Shaping a minibinder against MraZ

The target is MraZ, a transcriptional regulator from Actinomycetes. Its site combines an arginine-bearing strand region, a hydrophobic helical patch and a run of acidic side chains. Every structure and binding effect described here is computed, with nothing measured.

The target sequence: MATLLGTYTPKLDEKGRLILPAKFAEDFEHGIVLTRGQDRCLYVYSAAEFDAVHQRMRASATGNNKQTRDFMRLLLSAAHAETPDRQRRVTVPAALRGYAGLERELVVIGAGNHAEIWDAEAWNDYVSSTEDDFATAAGEVIPDLF

The starting binder, 86 residues long: GFDDEDALIEARDRLQFARLFARFAEGTPEAEEVRSGVRQMQAAFARGDSEEFRRLYREVRRMYYRFRHEYPHRVDFFFLHQLQHQ

Co-folded model of the target and the binder:
Amino acid sequence: MATLLGTYTPKLDEKGRLILPAKFAEDFEHGIVLTRGQDRCLYVYSAAEFDAVHQRMRASATGNNKQTRDFMRLLLSAAHAETPDRQRRVTVPAALRGYAGLERELVVIGAGNHAEIWDAEAWNDYVSSTEDDFATAAGEVIPDLF
Amino acid sequence: GFDDEDALIEARDRLQFARLFARFAEGTPEAEEVRSGVRQMQAAFARGDSEEFRRLYREVRRMYYRFRHEYPHRVDFFFLHQLQHQ
């Protein structure tokens, strides 16, 4: 599993499809799972990585950890599995488009072991809301380290 | 308008998000502005004004991103409840 990095700006077509970045092709060509993300985005896992995530969640749901079991059940029940076509197109179901507020302009980012699909305006609003926090933390840490 | 099933599904999910956000904003200075956004979104939905509905949703979503930085603990619980209210 390569580390997924970078920012890409695909468009969503009228049928709810987008083309995944070519740099992610090797990781996603054998199947993906779309899930609801914490910040009203979508997470994109390879099928293999989603299996690993699922197994880690099962291991942490020991005994009577109802909250973890409920979270896992709800996440899995809304998850969408598919295999990208030869042009790397994937279809985002209407429920997931609604969850993430997707319009025509999208942002896809690499986020390590998964990718994320954002509405472009949502991504810009999210980034704007976090830039002050990052700049504050950077000023406290980065100048001292360099 | 909201003239096909996908558009209705998308709009109802966005309304559900906004209503849940208003619940989690209770007791904060932001609460009334969020509630006002929810009322306006519902009114736009009821009259079929999809352009105004989208504009209001984006405003409420912007409030949410500001809220999440100010109240991160509430956001963790908010995410879990979003999964439960689909």

The binder's first helix lies along target residues 94 to 103, its third follows the acidic stretch from Asp119 to Asp133, and its fourth reaches Phe71 and Leu74. The target's Arg40 sits among them. Each step modifies the incumbent, the best design so far, and substitutions always refer to the binder.

We begin with Phe17→Asn in the first helix, where the phenyl ring rests against target Arg40. The result is a large predicted loss. The variant has no reliable placement, perhaps because a small amide cannot replace a flat ring against arginine.

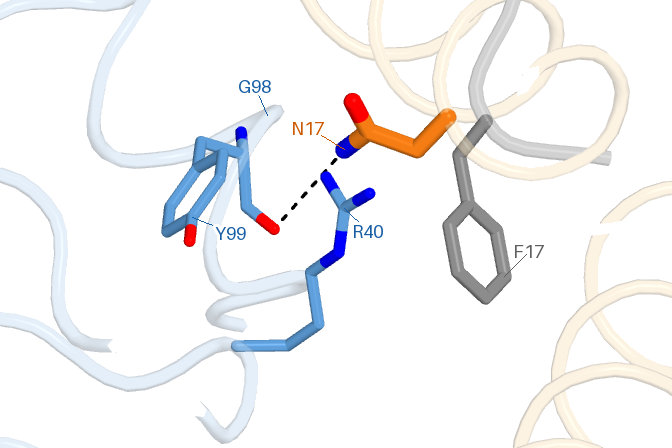
Phe17→Asn beside target Arg40, Gly98 and Tyr99, with the old side chain gray, the new one orange and target residues blue. Here and below, any dashes link polar atoms that lie close in one sampled model; the text counts only contacts that most of the models share.

Tyr57→Phe removes a hydroxyl from a third-helix residue touching target Gly101. Predicted binding is essentially unchanged, and the incumbent stays. The phenylalanine makes no lasting contact, so that touch seems to matter little.

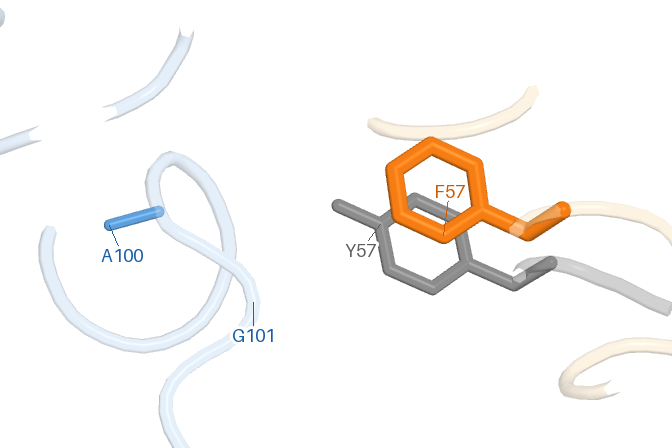
Tyr57→Phe near target Ala100 and Gly101.

Phe17→Leu trades the ring on target Arg40 for a branched hydrocarbon. This brings a large predicted loss, with no dependable bound arrangement. Hydrophobic character alone is apparently insufficient here.

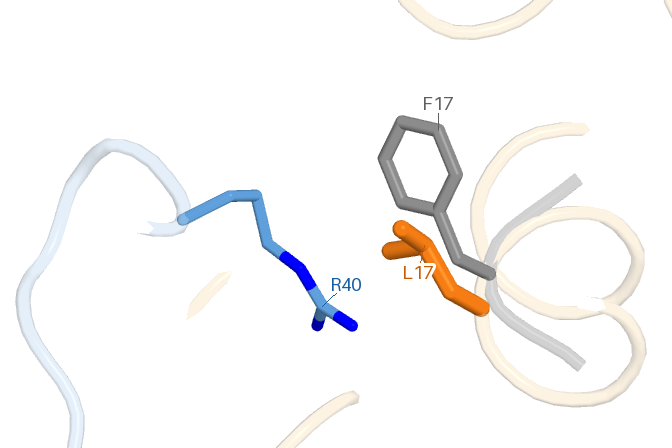
Phe17→Leu beside target Arg40.

In the fourth helix, Gln82→Glu/Gln84→Ala replaces one glutamine hydrogen-bonded to target Arg40 and another lying against target Leu74. We get a predicted gain and a new incumbent. Glu82 forms a salt bridge with Arg40, while Ala84 only grazes Leu74. The charge pair is the likelier cause, though the two substitutions are not tested apart.

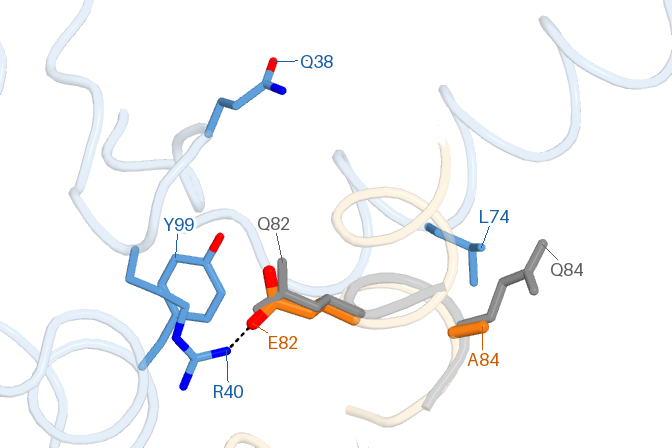
Gln82→Glu/Gln84→Ala with target Gln38, Arg40, Leu74 and Tyr99.

Phe17→Tyr adds a hydroxyl to the ring that meets target Arg40. A large predicted loss follows, and the binder cannot be placed with confidence. The position may have little tolerance for extra length or polarity.

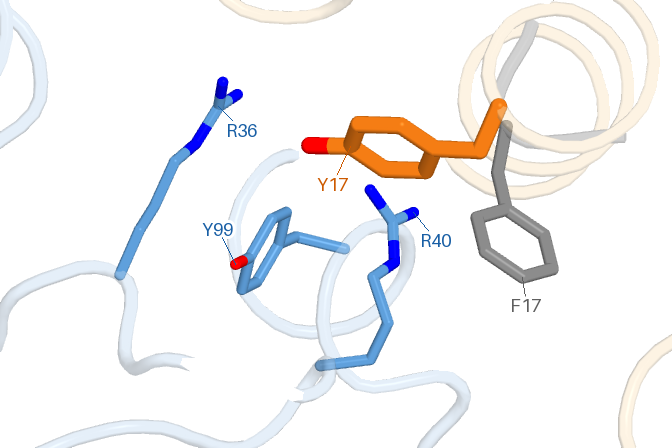
Phe17→Tyr, overlaid on the earlier design's pose, with target Arg36, Arg40 and Tyr99.

Next comes Asp13→Ala/Arg14→Val in the first helix. Asp13 pairs with target Arg36 and Arg40, Arg14 pairs with target Glu103, and both hydrogen-bond to the target backbone. The outcome is a predicted loss. Both replacements touch only target Gly98, which probably cannot repay the missing polar contacts.

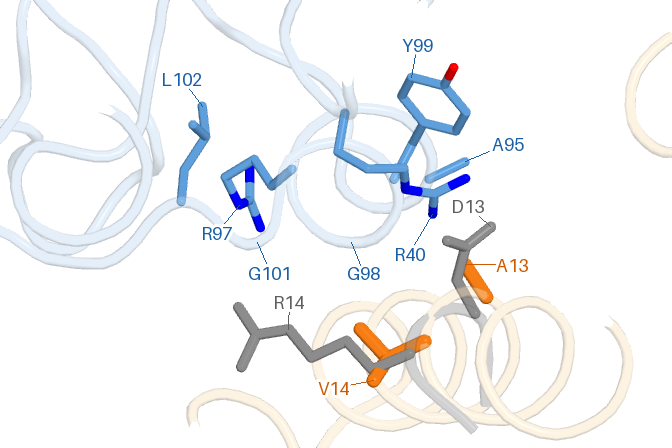
Asp13→Ala/Arg14→Val with target Arg40, Gly98, Tyr99, Gly101 and Leu102.

Val75→Ile enlarges a fourth-helix residue with no consistent target contact. It yields a predicted gain and is kept. Ile75 also stays off the target. Elsewhere, binder Arg58 gains a salt bridge to target Glu103 and the first helix sheds some contacts, but nothing clearly explains the result.

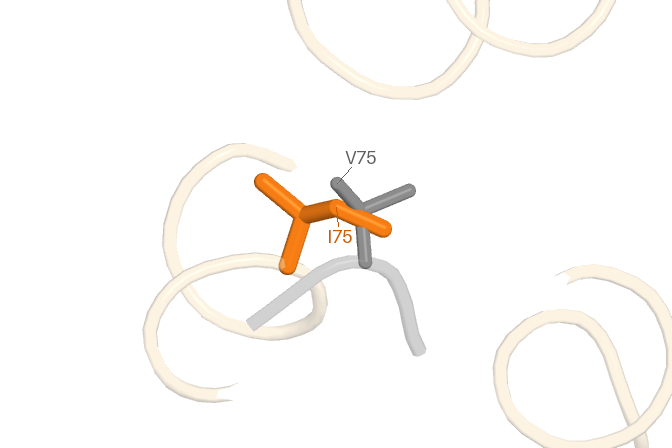
Val75→Ile, with no target residue near enough to draw.

Arg14→Leu/Arg58→Pro changes one arginine that now just brushes target Gly98 and Gly101, and another that bridges target Glu103 and Glu121. The predicted loss is large. The binder shifts, Leu14 skims target Arg40, and Pro58 holds nothing. Proline plausibly disturbs the third helix as well as removing the charge, although Leu14 may share the blame.

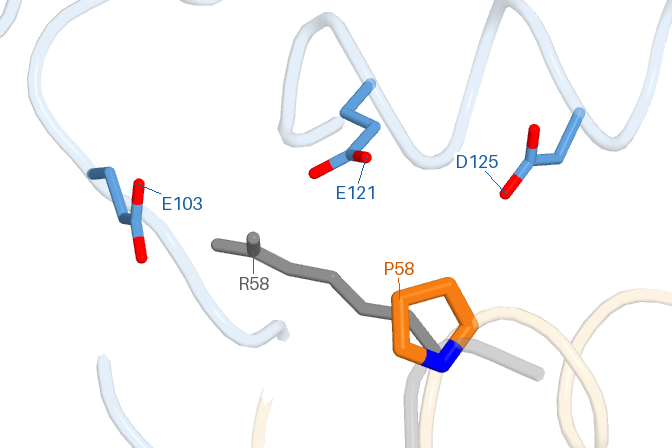
Arg58→Pro with target Glu103, Glu121 and Asp125.

With Glu10→Trp/Tyr57→Trp, we replace a first-helix glutamate lying on target Gly98 and a tyrosine now at the fringe of target Arg40. This produces a large predicted loss. Neither tryptophan settles on the target, and binder Arg14 ends up near target Arg40. Poorly accommodated bulk and repulsion between those arginines may both contribute.

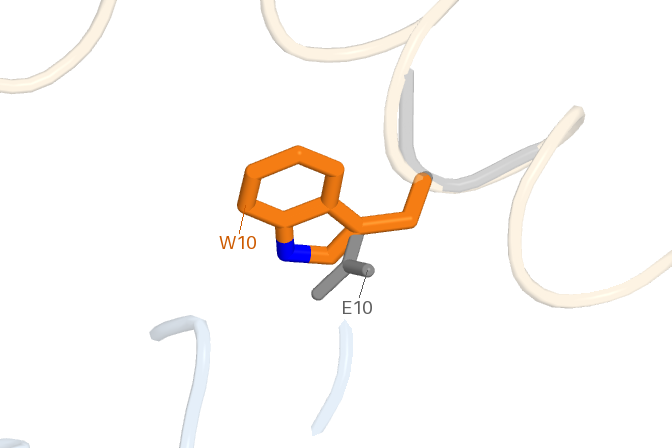
Glu10→Trp, with the old binder overlaid on the new pose and no target residue near enough to draw.

Arg58→His/Leu83→Tyr alters the partner of target Glu103 and Glu121, along with a fourth-helix leucine nestled against target Phe71 and Leu74. The pair gives a large predicted loss, and no trustworthy complex emerges. Histidine is probably too short and too weakly charged for those bridges, and tyrosine may crowd the hydrophobic patch.

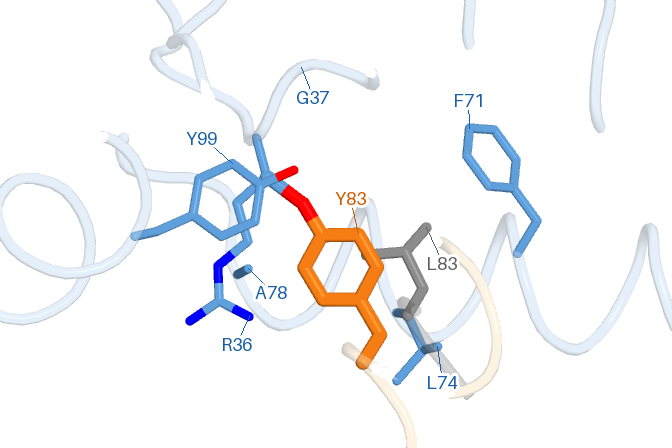
Leu83→Tyr with target Arg36, Phe71, Leu74 and Ala78.

Now consider Asp13→Val/Asp76→Lys/Phe79→Tyr. Asp13 pairs with target Arg40; in the fourth helix, Asp76 has no regular partner and Phe79 covers target Arg36, Gly37 and Gln38. Together they bring a predicted gain and join the incumbent. Val13 sits against target Gly98 and Tyr99, Tyr79 hydrogen-bonds to the Arg36 backbone, and Lys76 remains free. Binder Asp6 and Ile9 also recover contacts. The new packing and hydrogen bond may outweigh the lost charge pair, but no single substitution can be credited.

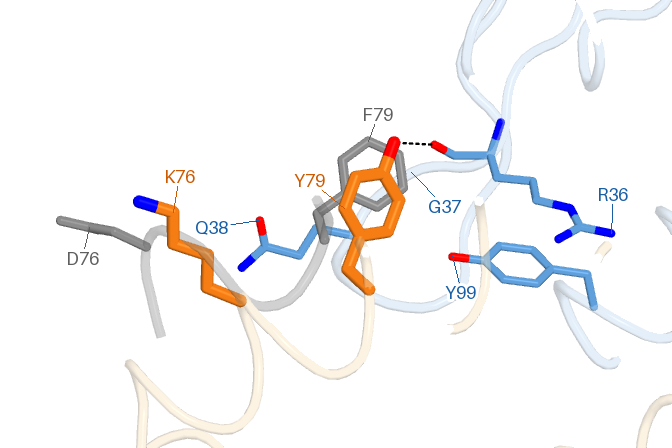
Phe79→Tyr/Asp76→Lys with target Arg36, Gly37, Gln38 and Tyr99.

In Arg14→Met/Arg23→Pro/Met63→Leu, only Arg14 starts at the interface, where it currently meets target Gly98, Gly101, Leu102 and Glu103. Arg23 is in the first helix and Met63 in the third. This step is a predicted gain, and all three carry forward. Met14 lies on Gly98, while Pro23 and Leu63 stay off the target. Binder Arg58 regains its bridge to Glu103, and binder Tyr65 reaches target Arg40, so the benefit may come from subtly reseating the helices.

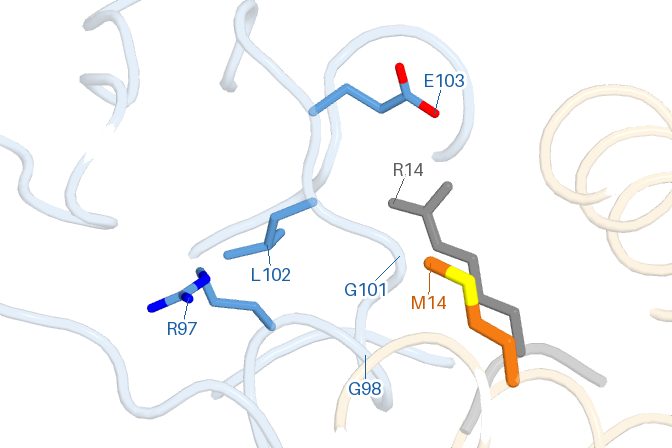
Arg14→Met with target Arg97, Gly98, Gly101, Leu102 and Glu103.

Phe17→Met/Arg68→Phe/His69→Ala changes the ring on target Arg40 and two third-helix residues. Arg68 pairs with target Asp39, and His69 hydrogen-bonds to target Ser129 and Asp133. We see a large predicted loss, with no credible placement. That fits the earlier sensitivity of position 17, though removing the polar side chains could also matter.

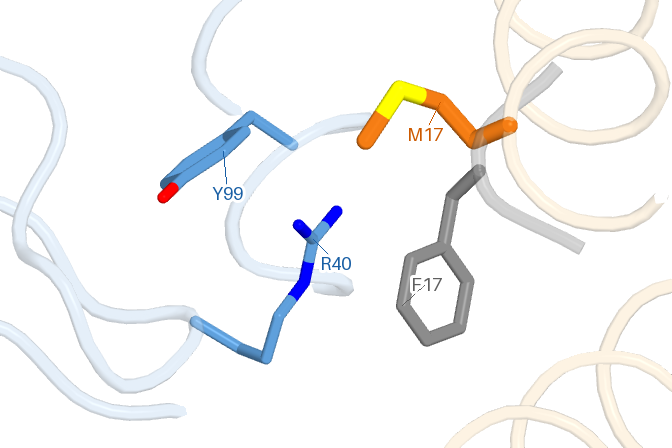
Phe17→Met, overlaid on the earlier design's pose, with target Arg40 and Tyr99.

Val13→Asn/Arg62→Tyr/Tyr64→Trp involves the valine against target Ala95, Gly98 and Tyr99, plus third-helix residues that graze target Asp125 and lean on target Arg40, respectively. A large loss is predicted. Asn13 loses Tyr99, Tyr62 rests on Asp125, and Trp64 hardly reaches Arg40. Binder Tyr79 also moves its backbone hydrogen bond from target Arg36 to Asp39. Looser packing around Arg40 and Tyr99 is one possible cause.

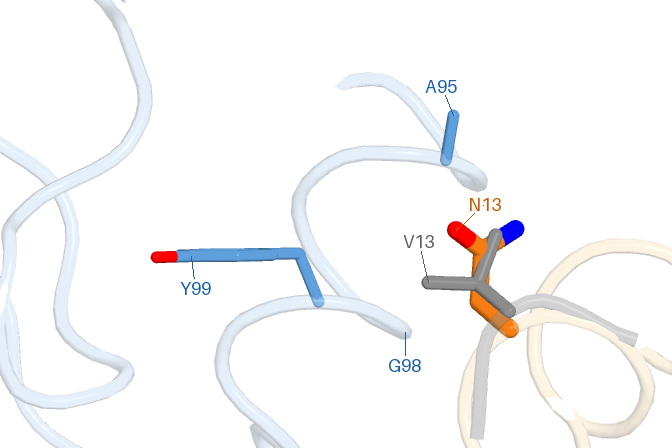
Val13→Asn with target Ala95, Gly98 and Tyr99.

Met14→His/Tyr64→Trp replaces the methionine on target Gly98 and the tyrosine on target Arg40. It comes out as a predicted loss. His14 hydrogen-bonds to the Gly98 backbone, and Trp64 touches target Asp39 and Arg40. However, binder Val13, Arg54 and Tyr65 each give up a contact, suggesting that the new rings fit at their neighbors' expense.

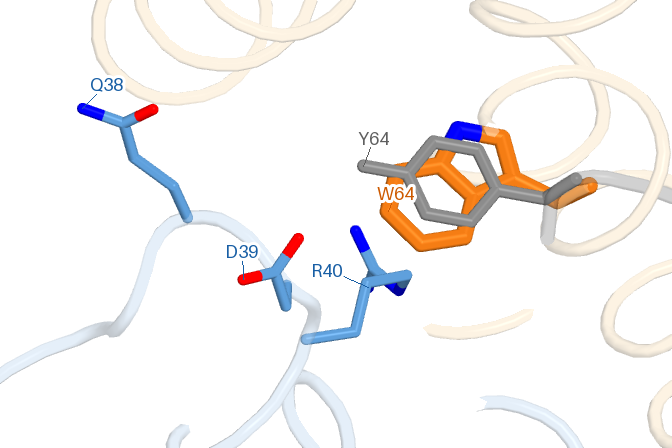
Tyr64→Trp with target Gln38, Asp39 and Arg40.

Met14→Phe changes only the residue on target Gly98. Here the prediction is a loss. Phe14 reaches target Gly101 as well, but binder Glu10 stops packing against target Arg97, and binder Val13 leaves target Ala95. A rigid ring may seat this helix less well than flexible methionine.

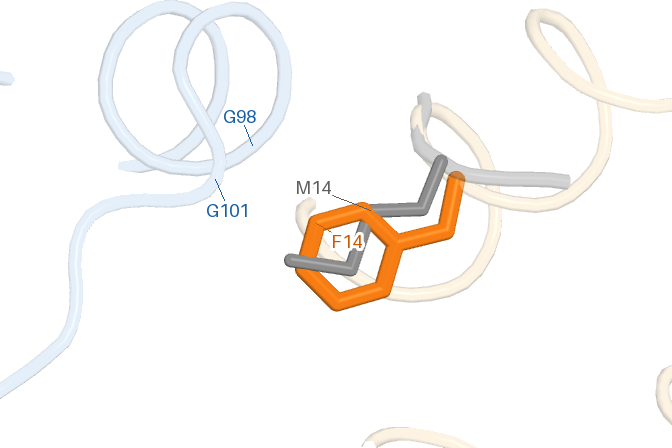
Met14→Phe with target Gly98 and Gly101.

Phe17→Tyr/Tyr64→Trp/Tyr65→Phe alters three rings that touch target Arg40. Tyr65 also hydrogen-bonds to the target's Asp39 backbone and lies against its Trp118, Ala122, Asp125 and Tyr126. The combination registers a predicted loss. Tyr17 now has a defined position, hydrogen-bonded to target Arg36, and it and Trp64 both meet Arg40. Phe65 keeps most of its packing but loses Arg40 and the backbone bond, which may contribute. The contacts do not explain why this is milder than Tyr17 alone in an earlier incumbent.

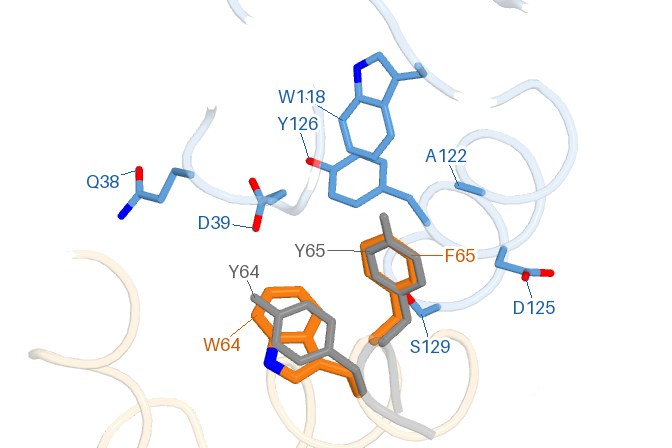
Tyr65→Phe/Tyr64→Trp with target Asp39, Trp118, Ala122, Asp125 and Tyr126.

The best design is therefore the incumbent established by Arg14→Met/Arg23→Pro/Met63→Leu, which also carries Gln82→Glu/Gln84→Ala, Val75→Ile and Asp13→Val/Asp76→Lys/Phe79→Tyr. It shows a large predicted gain over the start, with a confidently modelled interface.

Its sequence: GFDDEDALIEARVMLQFARLFAPFAEGTPEAEEVRSGVRQMQAAFARGDSEEFRRLYREVRRLYYRFRHEYPHRIKFFYLHELAHQ

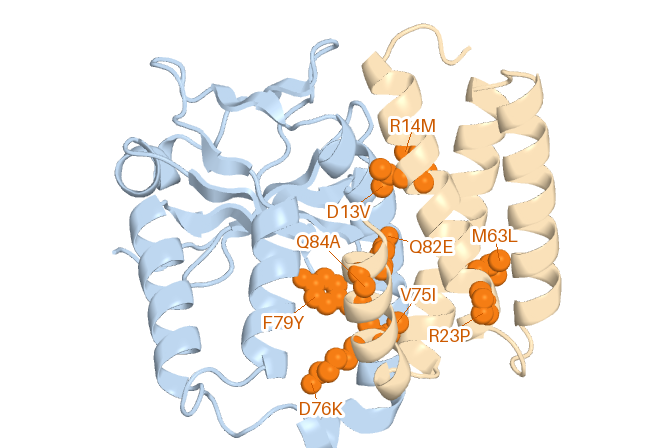
The final complex, with the target pale blue, the binder pale orange and side chains that differ from the start as orange spheres.

What does MraZ want from a binder? The predictions favor surrounding target Arg40 with phenylalanine at binder position 17, tyrosines at 64 and 65, and glutamate at 82. They favor third-helix arginines at 54, 58, 61 and 68 facing the target's acidic residues. Near target Gly98, the preferred design uses moderately sized nonpolar side chains, Val13 and Met14. Its Tyr79 bonds to the target backbone, and its Leu80 and Leu83 cover the hydrophobic patch.

The clearest thing to avoid is replacing binder Phe17, followed by putting a ring at 14. From grouped substitutions, and so less certainly, the predictions also discourage removing Arg58, enlarging Leu83, or placing tryptophan at 10, 57 or 64.